Mutations in a minibinder against a GatB/YqeY domain-containing protein

The target is a GatB/YqeY domain-containing protein.

Target sequence: MIESKIGADLKEAMKARDQVRVDTLRMLRSALNYRRIEAGRDLSDEEQMEVVHKQVKQRNDAITEYERAGRAESAAKESREREILQAFLPRQLSREEVEAVVRESLAGLPRPLDRGMAMRIVMPKVKGIADGKTVSEIVAAEIAK

Starting binder sequence: MRLEDLSDEEFERFLRFLRESDDRRLRFMVKLWREFKSDPLVDEEELRELRRLMGRFWERNFGRPFREFLRQ

The two are predicted to dock like this:
């Protein structure tokens, strides 16, 4: 899904002369292709989203570095790249939505629950649509009840 | 010498070697190259990048230079 969309998006970005978008999409295609080679097969939609999430995380890390160094223009460029990448991801759940999923997923399970078990139940339901740190915090709070 | 520096003829010989490999990742590289080569939305810059990726993968996973496999 993501792989097939990139070709069309690149063509449109080149027509629009949007060089930041062209460079970002070429980098994403390259990252996806390397992962395909490592796997020796085409990627599932979930695997493709994992690649996109990794690329987003790299931009988040770069933004933090540039902001700490007072380099606002570089941070803004990284933010633009992040926006382009995020468009390939589904809508992210709000904190309240994650809380609801966690509560529902762990409801009715025998207590006590340890964090590892709870995360193994919850993570598949929110992978790719919620921040892992946020999910972990909410799971920890839920099992402490 | 990098994989992306090979002539088209040399690269095709390397692909024939990869196609016959027991390693399915190497065989997949041949499939991926042919998909990209035949795709009208893929330009020369992207084909060169794919060659670079294939070379990087080879270097990380094998201890021998790929040029050893270019001899007939």
């Amino acid at each position: 899904m993501i792989e097939s969309k990139i070709g069309a998006d690149l063509k449109e970005a080149m027509k629009a002369r949007d060089q930041v978008r062209v460079d970002t999409l070429r980098m994403l295609r390259s990252a996806l292709n390397y992962r395909r080679i490592e796997a020796g097969r085409d990627l599932s939609d979930e695997e493709q989203m994992e690649v996109v999430h990794k690329q987003v995380k790299q931009r988040n890390d770069a933004i933090t570095e540039y902001e700490r160094a007072g380099r606002a223009e570089s941070a803004a460029k990284e933010s633009r790249e992040r926006e382009i990448l995020q468009a390939f991801l589904p809508r992210q759940l709000s904190r309240e939505e994650v809380e609801a999923v966690v509560r529902e997923s762990l409801a009715g399970l025998p207590r006590p629950l340890d964090r590892g078990m709870a995360m193994r139940i919850v993570m598949p339901k929110v992978k790719g649509i919620a921040d892992g740190k946020t999910v972990s915090e909410i799971v920890a709070a839920e099992i402490a009840k | 010498m990098r994989l992306e520096d090979l002539s088209d003829e040399e690269f095709e010989r390397f692909l024939r070697f990869l196609r016959e490999s027991d390693d399915r990742r190497l065989r997949f590289m041949v499939k991926l190259w042919r998909e990209f080569k035949s795709d009208p939305l893929v330009d020369e810059e992207e084909l060169r990048e794919l060659r670079r990726l294939m070379g990087r993968f080879w270097e990380r996973n094998f201890g021998r230079p790929f040029r050893e496999f270019l001899r007939q």

All structures and outcomes here are computed, and none has been tested experimentally.

How does R25E/E46V compare with the starting binder, the first reference?

Prediction: Computed binding goes down sharply. In the reference, R25 of binder helix 2 rests against the target's E38 and G40, while E46 of helix 3 forms a salt bridge with target R29. The variant has no reliable pose. Placing an acid near target E38 and removing the acid from target R29 could both hurt.

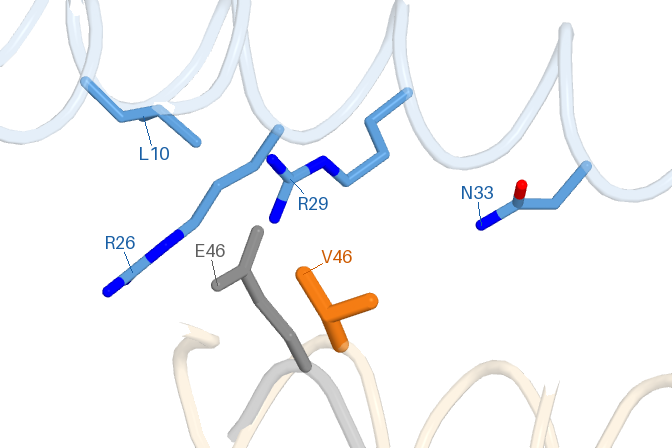
E46V, overlaid on the reference pose near target L10, R26, R29 and N33, with the old side chain gray, the new one orange and target residues blue. Throughout, dashed lines are the polar contacts of just the one model drawn; some don't hold up in repeat predictions, and the text doesn't count them.

What does F28L/L53F do?

Prediction: The pair is predicted to weaken binding. In helix 2, the smaller L28 keeps the target's G40 and R41 but lets go of R36 and D42. In helix 3, F53 keeps target Y34 and trades S30 and N33 for I37. Leucine may cover too little surface, and phenylalanine may suit the polar patch poorly.

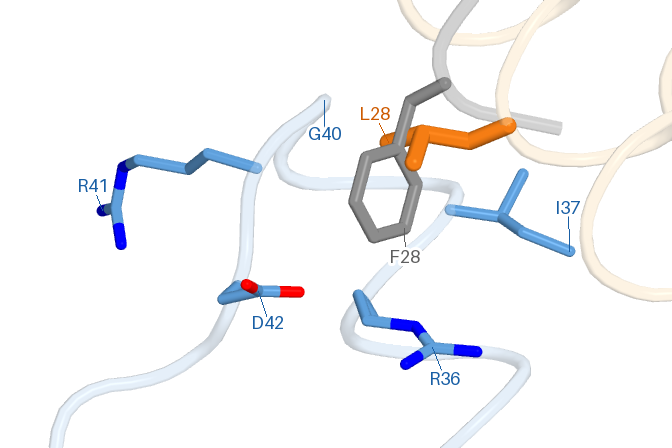
F28L with target R36, I37, G40, R41 and D42.

What follows from L50A/R52Q in helix 3?

Prediction: This trial is computed to be highly unfavorable. Binder L50 only grazes the target's N33 and I37, and binder R52 its S30; neither replacement keeps a lasting contact. Such small losses hardly explain the result, though L50 may also support the binder's fold.

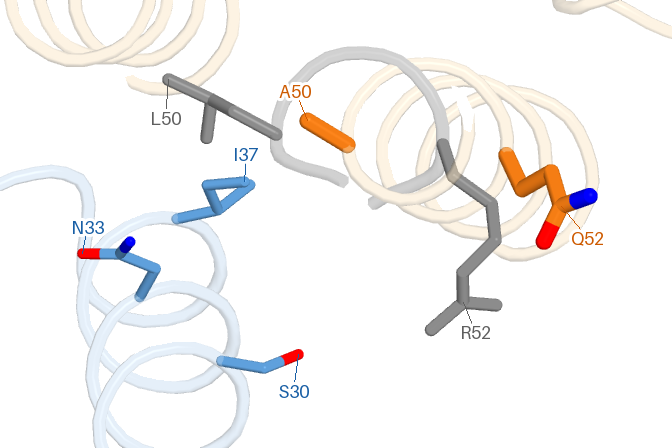
L50A/R52Q with target S30, N33 and I37.

How does F28W/E49L fare?

Prediction: It is predicted to be very damaging. Binder W28 retains the phenylalanine's contacts and adds target I37. In helix 3, E49 hydrogen-bonds to target S30, which L49 cannot do; it leans on target R26 instead. The larger ring either fails to offset that change or is itself a burden.

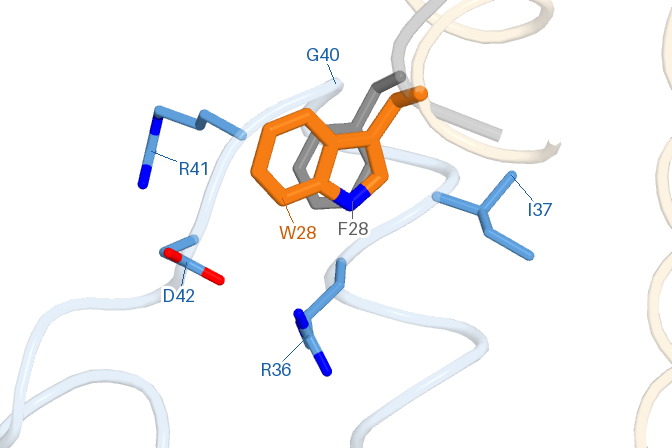
F28W with target R36, I37, G40, R41 and D42.

What happens with E49D/F57I?

Prediction: Computed binding falls. The shorter D49 no longer reaches the target's S30, and I57, in helix 3, keeps target I37 and E38 but loses Y34. Binder M29 also parts from target I37. Reduced reach at either mutated position may be responsible.

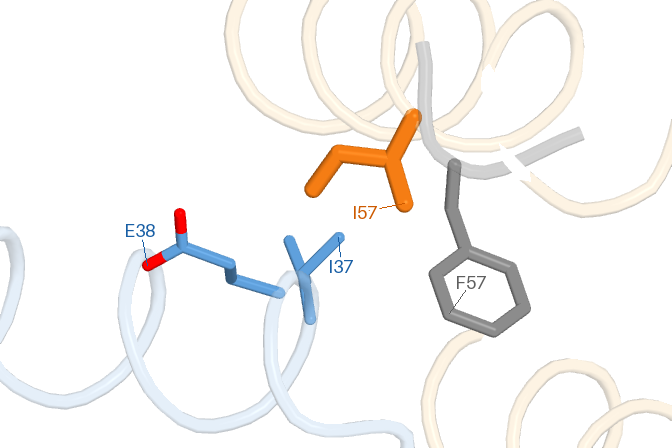
F57I near target I37 and E38, with the old binder overlaid on the new pose.

What is the effect of R25N/E49R?

Prediction: The mutations are predicted to weaken binding greatly, and no dependable pose emerges. Asparagine lacks the length and charge that R25 offers beside the target's E38. Arginine replaces the binder acid that bonds to target S30, on a helix already rich in arginine, so repulsion is plausible.

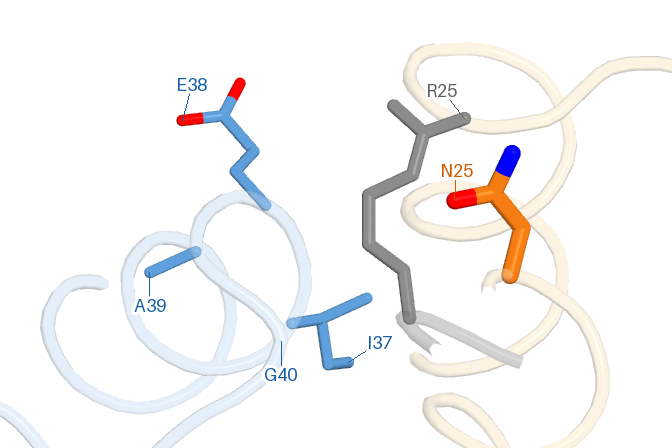
R25N, overlaid on the reference pose near target I37, E38, A39 and G40.

Where does D43S/R56E leave the binder?

Prediction: It is predicted to be tolerated, and the reference stays. In the binder's loop, S43 gives up the aspartate's salt bridge with target R26, while binder E46 gains one, perhaps compensating. In helix 3, E56 loses the arginine's contact with target Y34 at no evident cost.

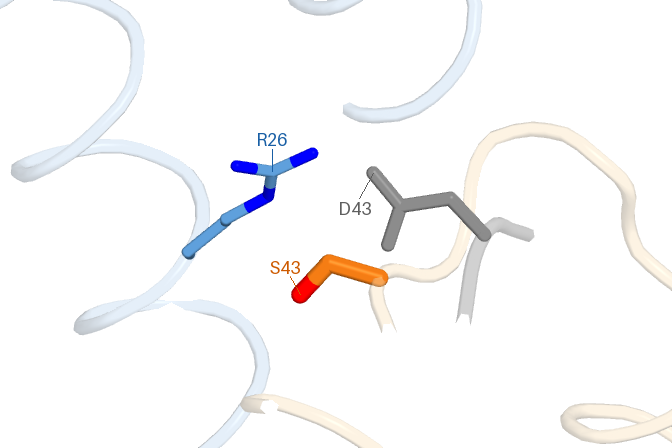
D43S with target R26.

What comes of F28L/E49Q?

Prediction: Computed binding drops steeply. Binder L28 holds the target's R36, G40 and R41 but not D42, and the uncharged Q49 leaves target S30. Both pairings containing F28L fare poorly, which suggests the ring matters without proving it.

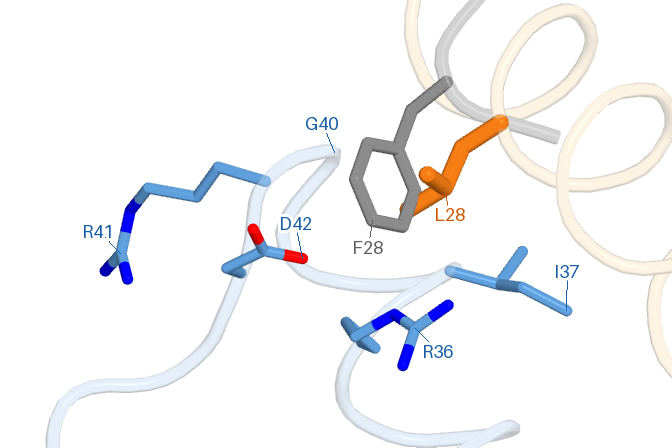
F28L with target R36, I37, G40, R41 and D42.

And F28N/E49Q?

Prediction: This pair is computed to be unfavorable, though less severely. Binder N28 hydrogen-bonds to the backbone of target R36 and touches G40 and R41, losing D42, while Q49 preserves the bond to target S30. These polar contacts may recover part of what the ring and the acid provide.

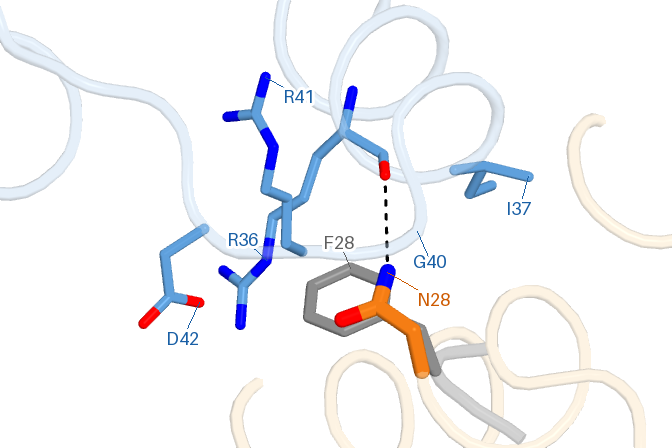
F28N with target R36, I37, G40, R41 and D42.

How does the binder respond to L32A/R56Q?

Prediction: The trial is predicted to be severely damaging. L32 of helix 2 lies against the target's N33 and I37, and alanine reaches neither. Binder Q56 only brushes target Y34. Since R56E is tolerated earlier, the lost leucine packing is the likelier cause.

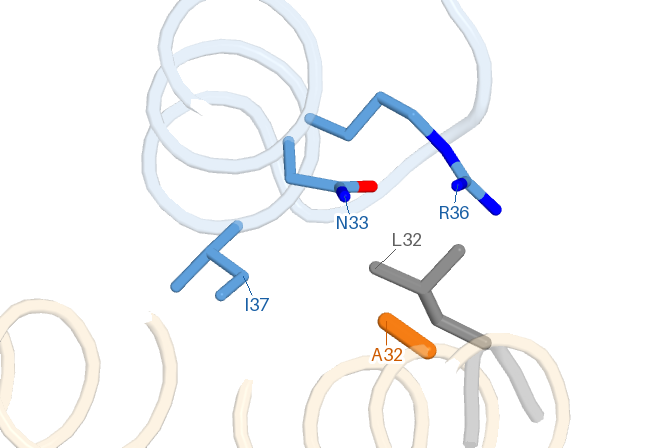
L32A with target N33, R36 and I37.

What about R24M/R56Q?

Prediction: Computed binding is about unchanged, so the reference stands. In helix 2, M24 gives up a hydrogen bond to the backbone of target A39 but also removes a positive charge near target R41, changes that may cancel. Binder Q56 still meets target Y34, and its tolerance here again points to L32A in the preceding trial.

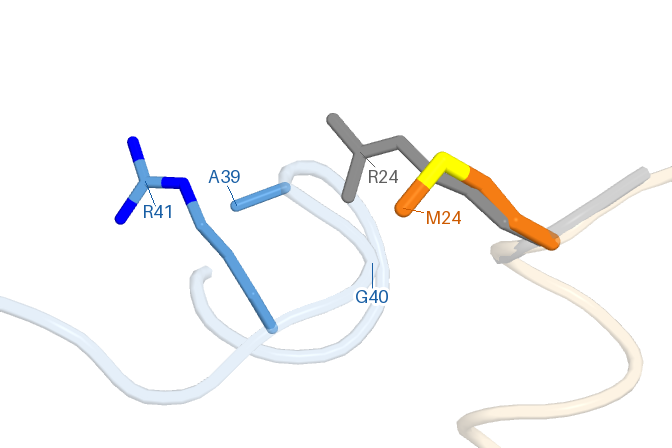
R24M with target A39, G40 and R41.

What does R25L/V42E bring?

Prediction: It is computed to be strongly unfavorable, with no trustworthy pose. Leucine removes the binder's positive charge beside target E38, and glutamate replaces a loop valine that just skims target R29. Each R25 replacement comes with a loss of the pose, which implicates that arginine, although none is made alone.

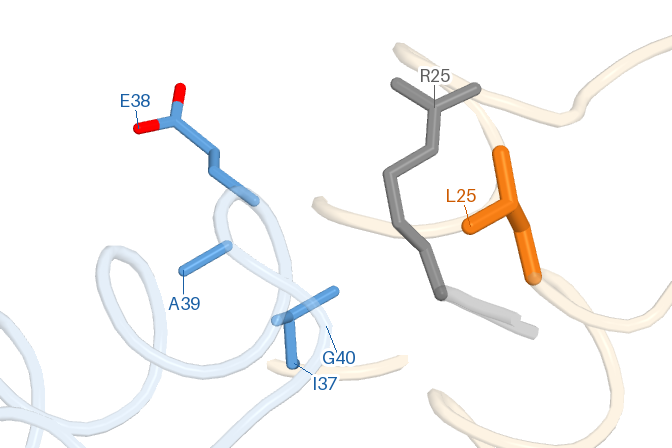
R25L, overlaid on the reference pose near target I37, E38, A39 and G40.

How does D43S/L53Q turn out?

Prediction: The pair is predicted to strengthen binding and becomes the reference. Where L53 only presses against the target's S30, N33 and Y34, Q53 hydrogen-bonds to the side chain and backbone of S30 and still touches Y34. Binder E49 loses its own bond to that serine. S43 again gives up the salt bridge to target R26, while nearby binder L41 gains a backbone hydrogen bond to it. Glutamine's polar fit is the likelier benefit, as D43S brings no gain with R56E, but it is not isolated.

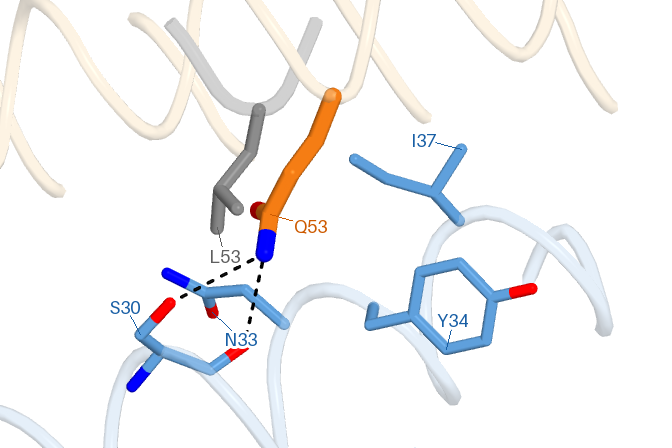
L53Q with target S30, N33, Y34 and I37.

What does E35R/V42A do to this reference?

Prediction: It is predicted to be advantageous, and both mutations are carried forward. In helix 2, R35 exchanges the glutamate's salt bridge with target R36 for one with target D42, despite the like charge of R36 nearby. A42, like valine, only skims target R26 and R29. Binder D39 gains a salt bridge with target R29, and binder L32 reaches target R36. The new charge pairing or a better-seated loop could explain the gain.

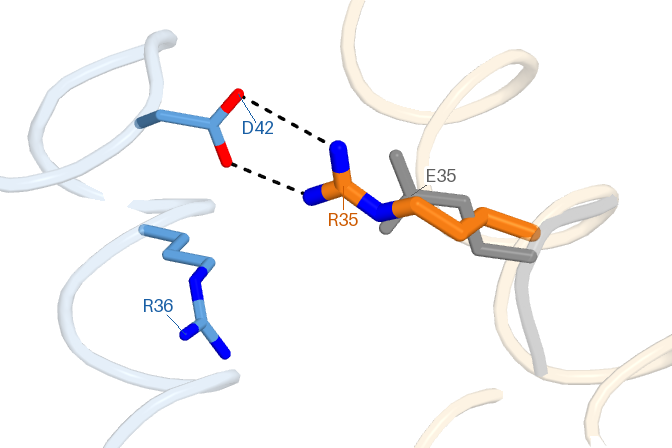
E35R with target R36 and D42.

What is the result of E46P/Q53K?

Prediction: Computed binding goes down heavily, and the pose becomes uncertain. Proline removes binder E46's salt bridges with the target's R26 and R29 and may distort helix 3. Lysine replaces the neutral amide that bonds to the backbone of target S30, adding positive charge near an already basic surface.

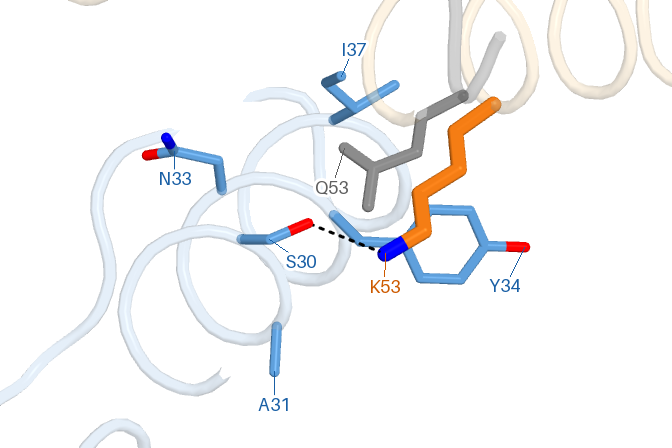
Q53K with target S30, A31, N33, Y34 and I37.

How does L41Q/Q53F compare?

Prediction: This trial is predicted to be highly damaging, leaving no credible pose. The binder's loop residue L41 nestles against target G7, L10 and K11, a largely nonpolar contact that glutamine probably suits less well. Binder F53 cannot make the glutamine's hydrogen bond to target S30.

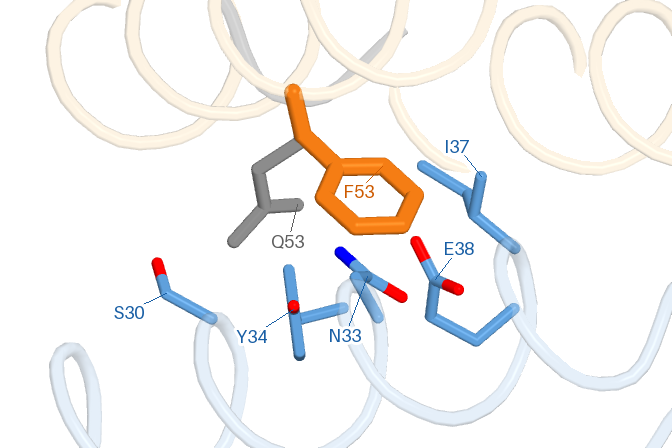
Q53F, overlaid on the reference pose near target S30, N33, Y34, I37 and E38.

What changes with F36M/L70K?

Prediction: The pair is computed to be neutral and is not adopted. In helix 2, M36 lies along the target's R29 as phenylalanine does, so a ring seems unnecessary there. Binder position 70, in helix 4, has no lasting target contact with either side chain.

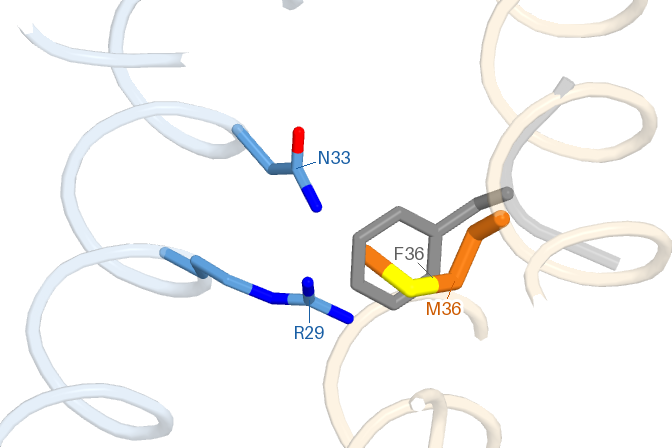
F36M with target R29 and N33.

And with F36M/R60K?

Prediction: These mutations are predicted to be tolerated, without displacing the reference. Binder M36 now only grazes the target's R29 and N33. In helix 3, K60 loses the arginine's salt bridge with target E38, which suggests that this bridge contributes little.

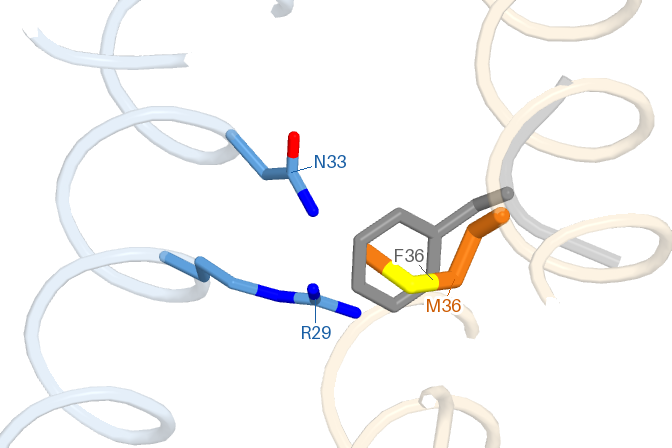
F36M with target R29 and N33.

The best design overall carries E35R/V42A/D43S/L53Q. It is predicted to bind better than the starting binder, with a confidently modelled interface.

Final binder sequence: MRLEDLSDEEFERFLRFLRESDDRRLRFMVKLWRRFKSDPLASEEELRELRRQMGRFWERNFGRPFREFLRQ

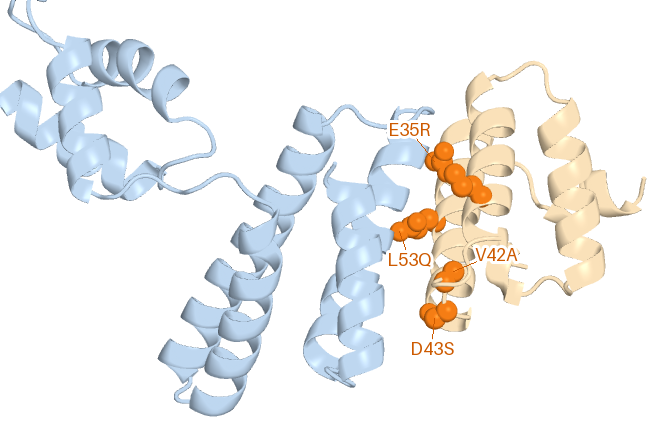
The final complex, with the target pale blue, the binder pale orange and side chains that differ from the start as orange spheres.

What does this target want from a binder?

The predictions favor substantial nonpolar side chains along the target helix bearing N33 and I37, supplied by binder M29, L32, L50 and F57. They also favor phenylalanine at binder position 28, spanning target R36 and the G40 to D42 loop, and leucine at 41, against target G7, L10 and K11.

Among polar residues, they favor a neutral hydrogen-bonding glutamine at binder position 53 for target S30, acids at 39 and 46 for the target's arginine patch at R26 and R29, and arginines at 25 and 35 near target G40 and D42. The best design also has small loop residues at 42 and 43, while binder positions 24, 36, 56, 60 and 70 accept the replacements tried.

The predictions argue against shrinking binder L32 or L50, replacing R25, F28, L41, E46 or E49, and putting phenylalanine or lysine at 53. Because every trial pairs mutations, these preferences for single positions remain inferences.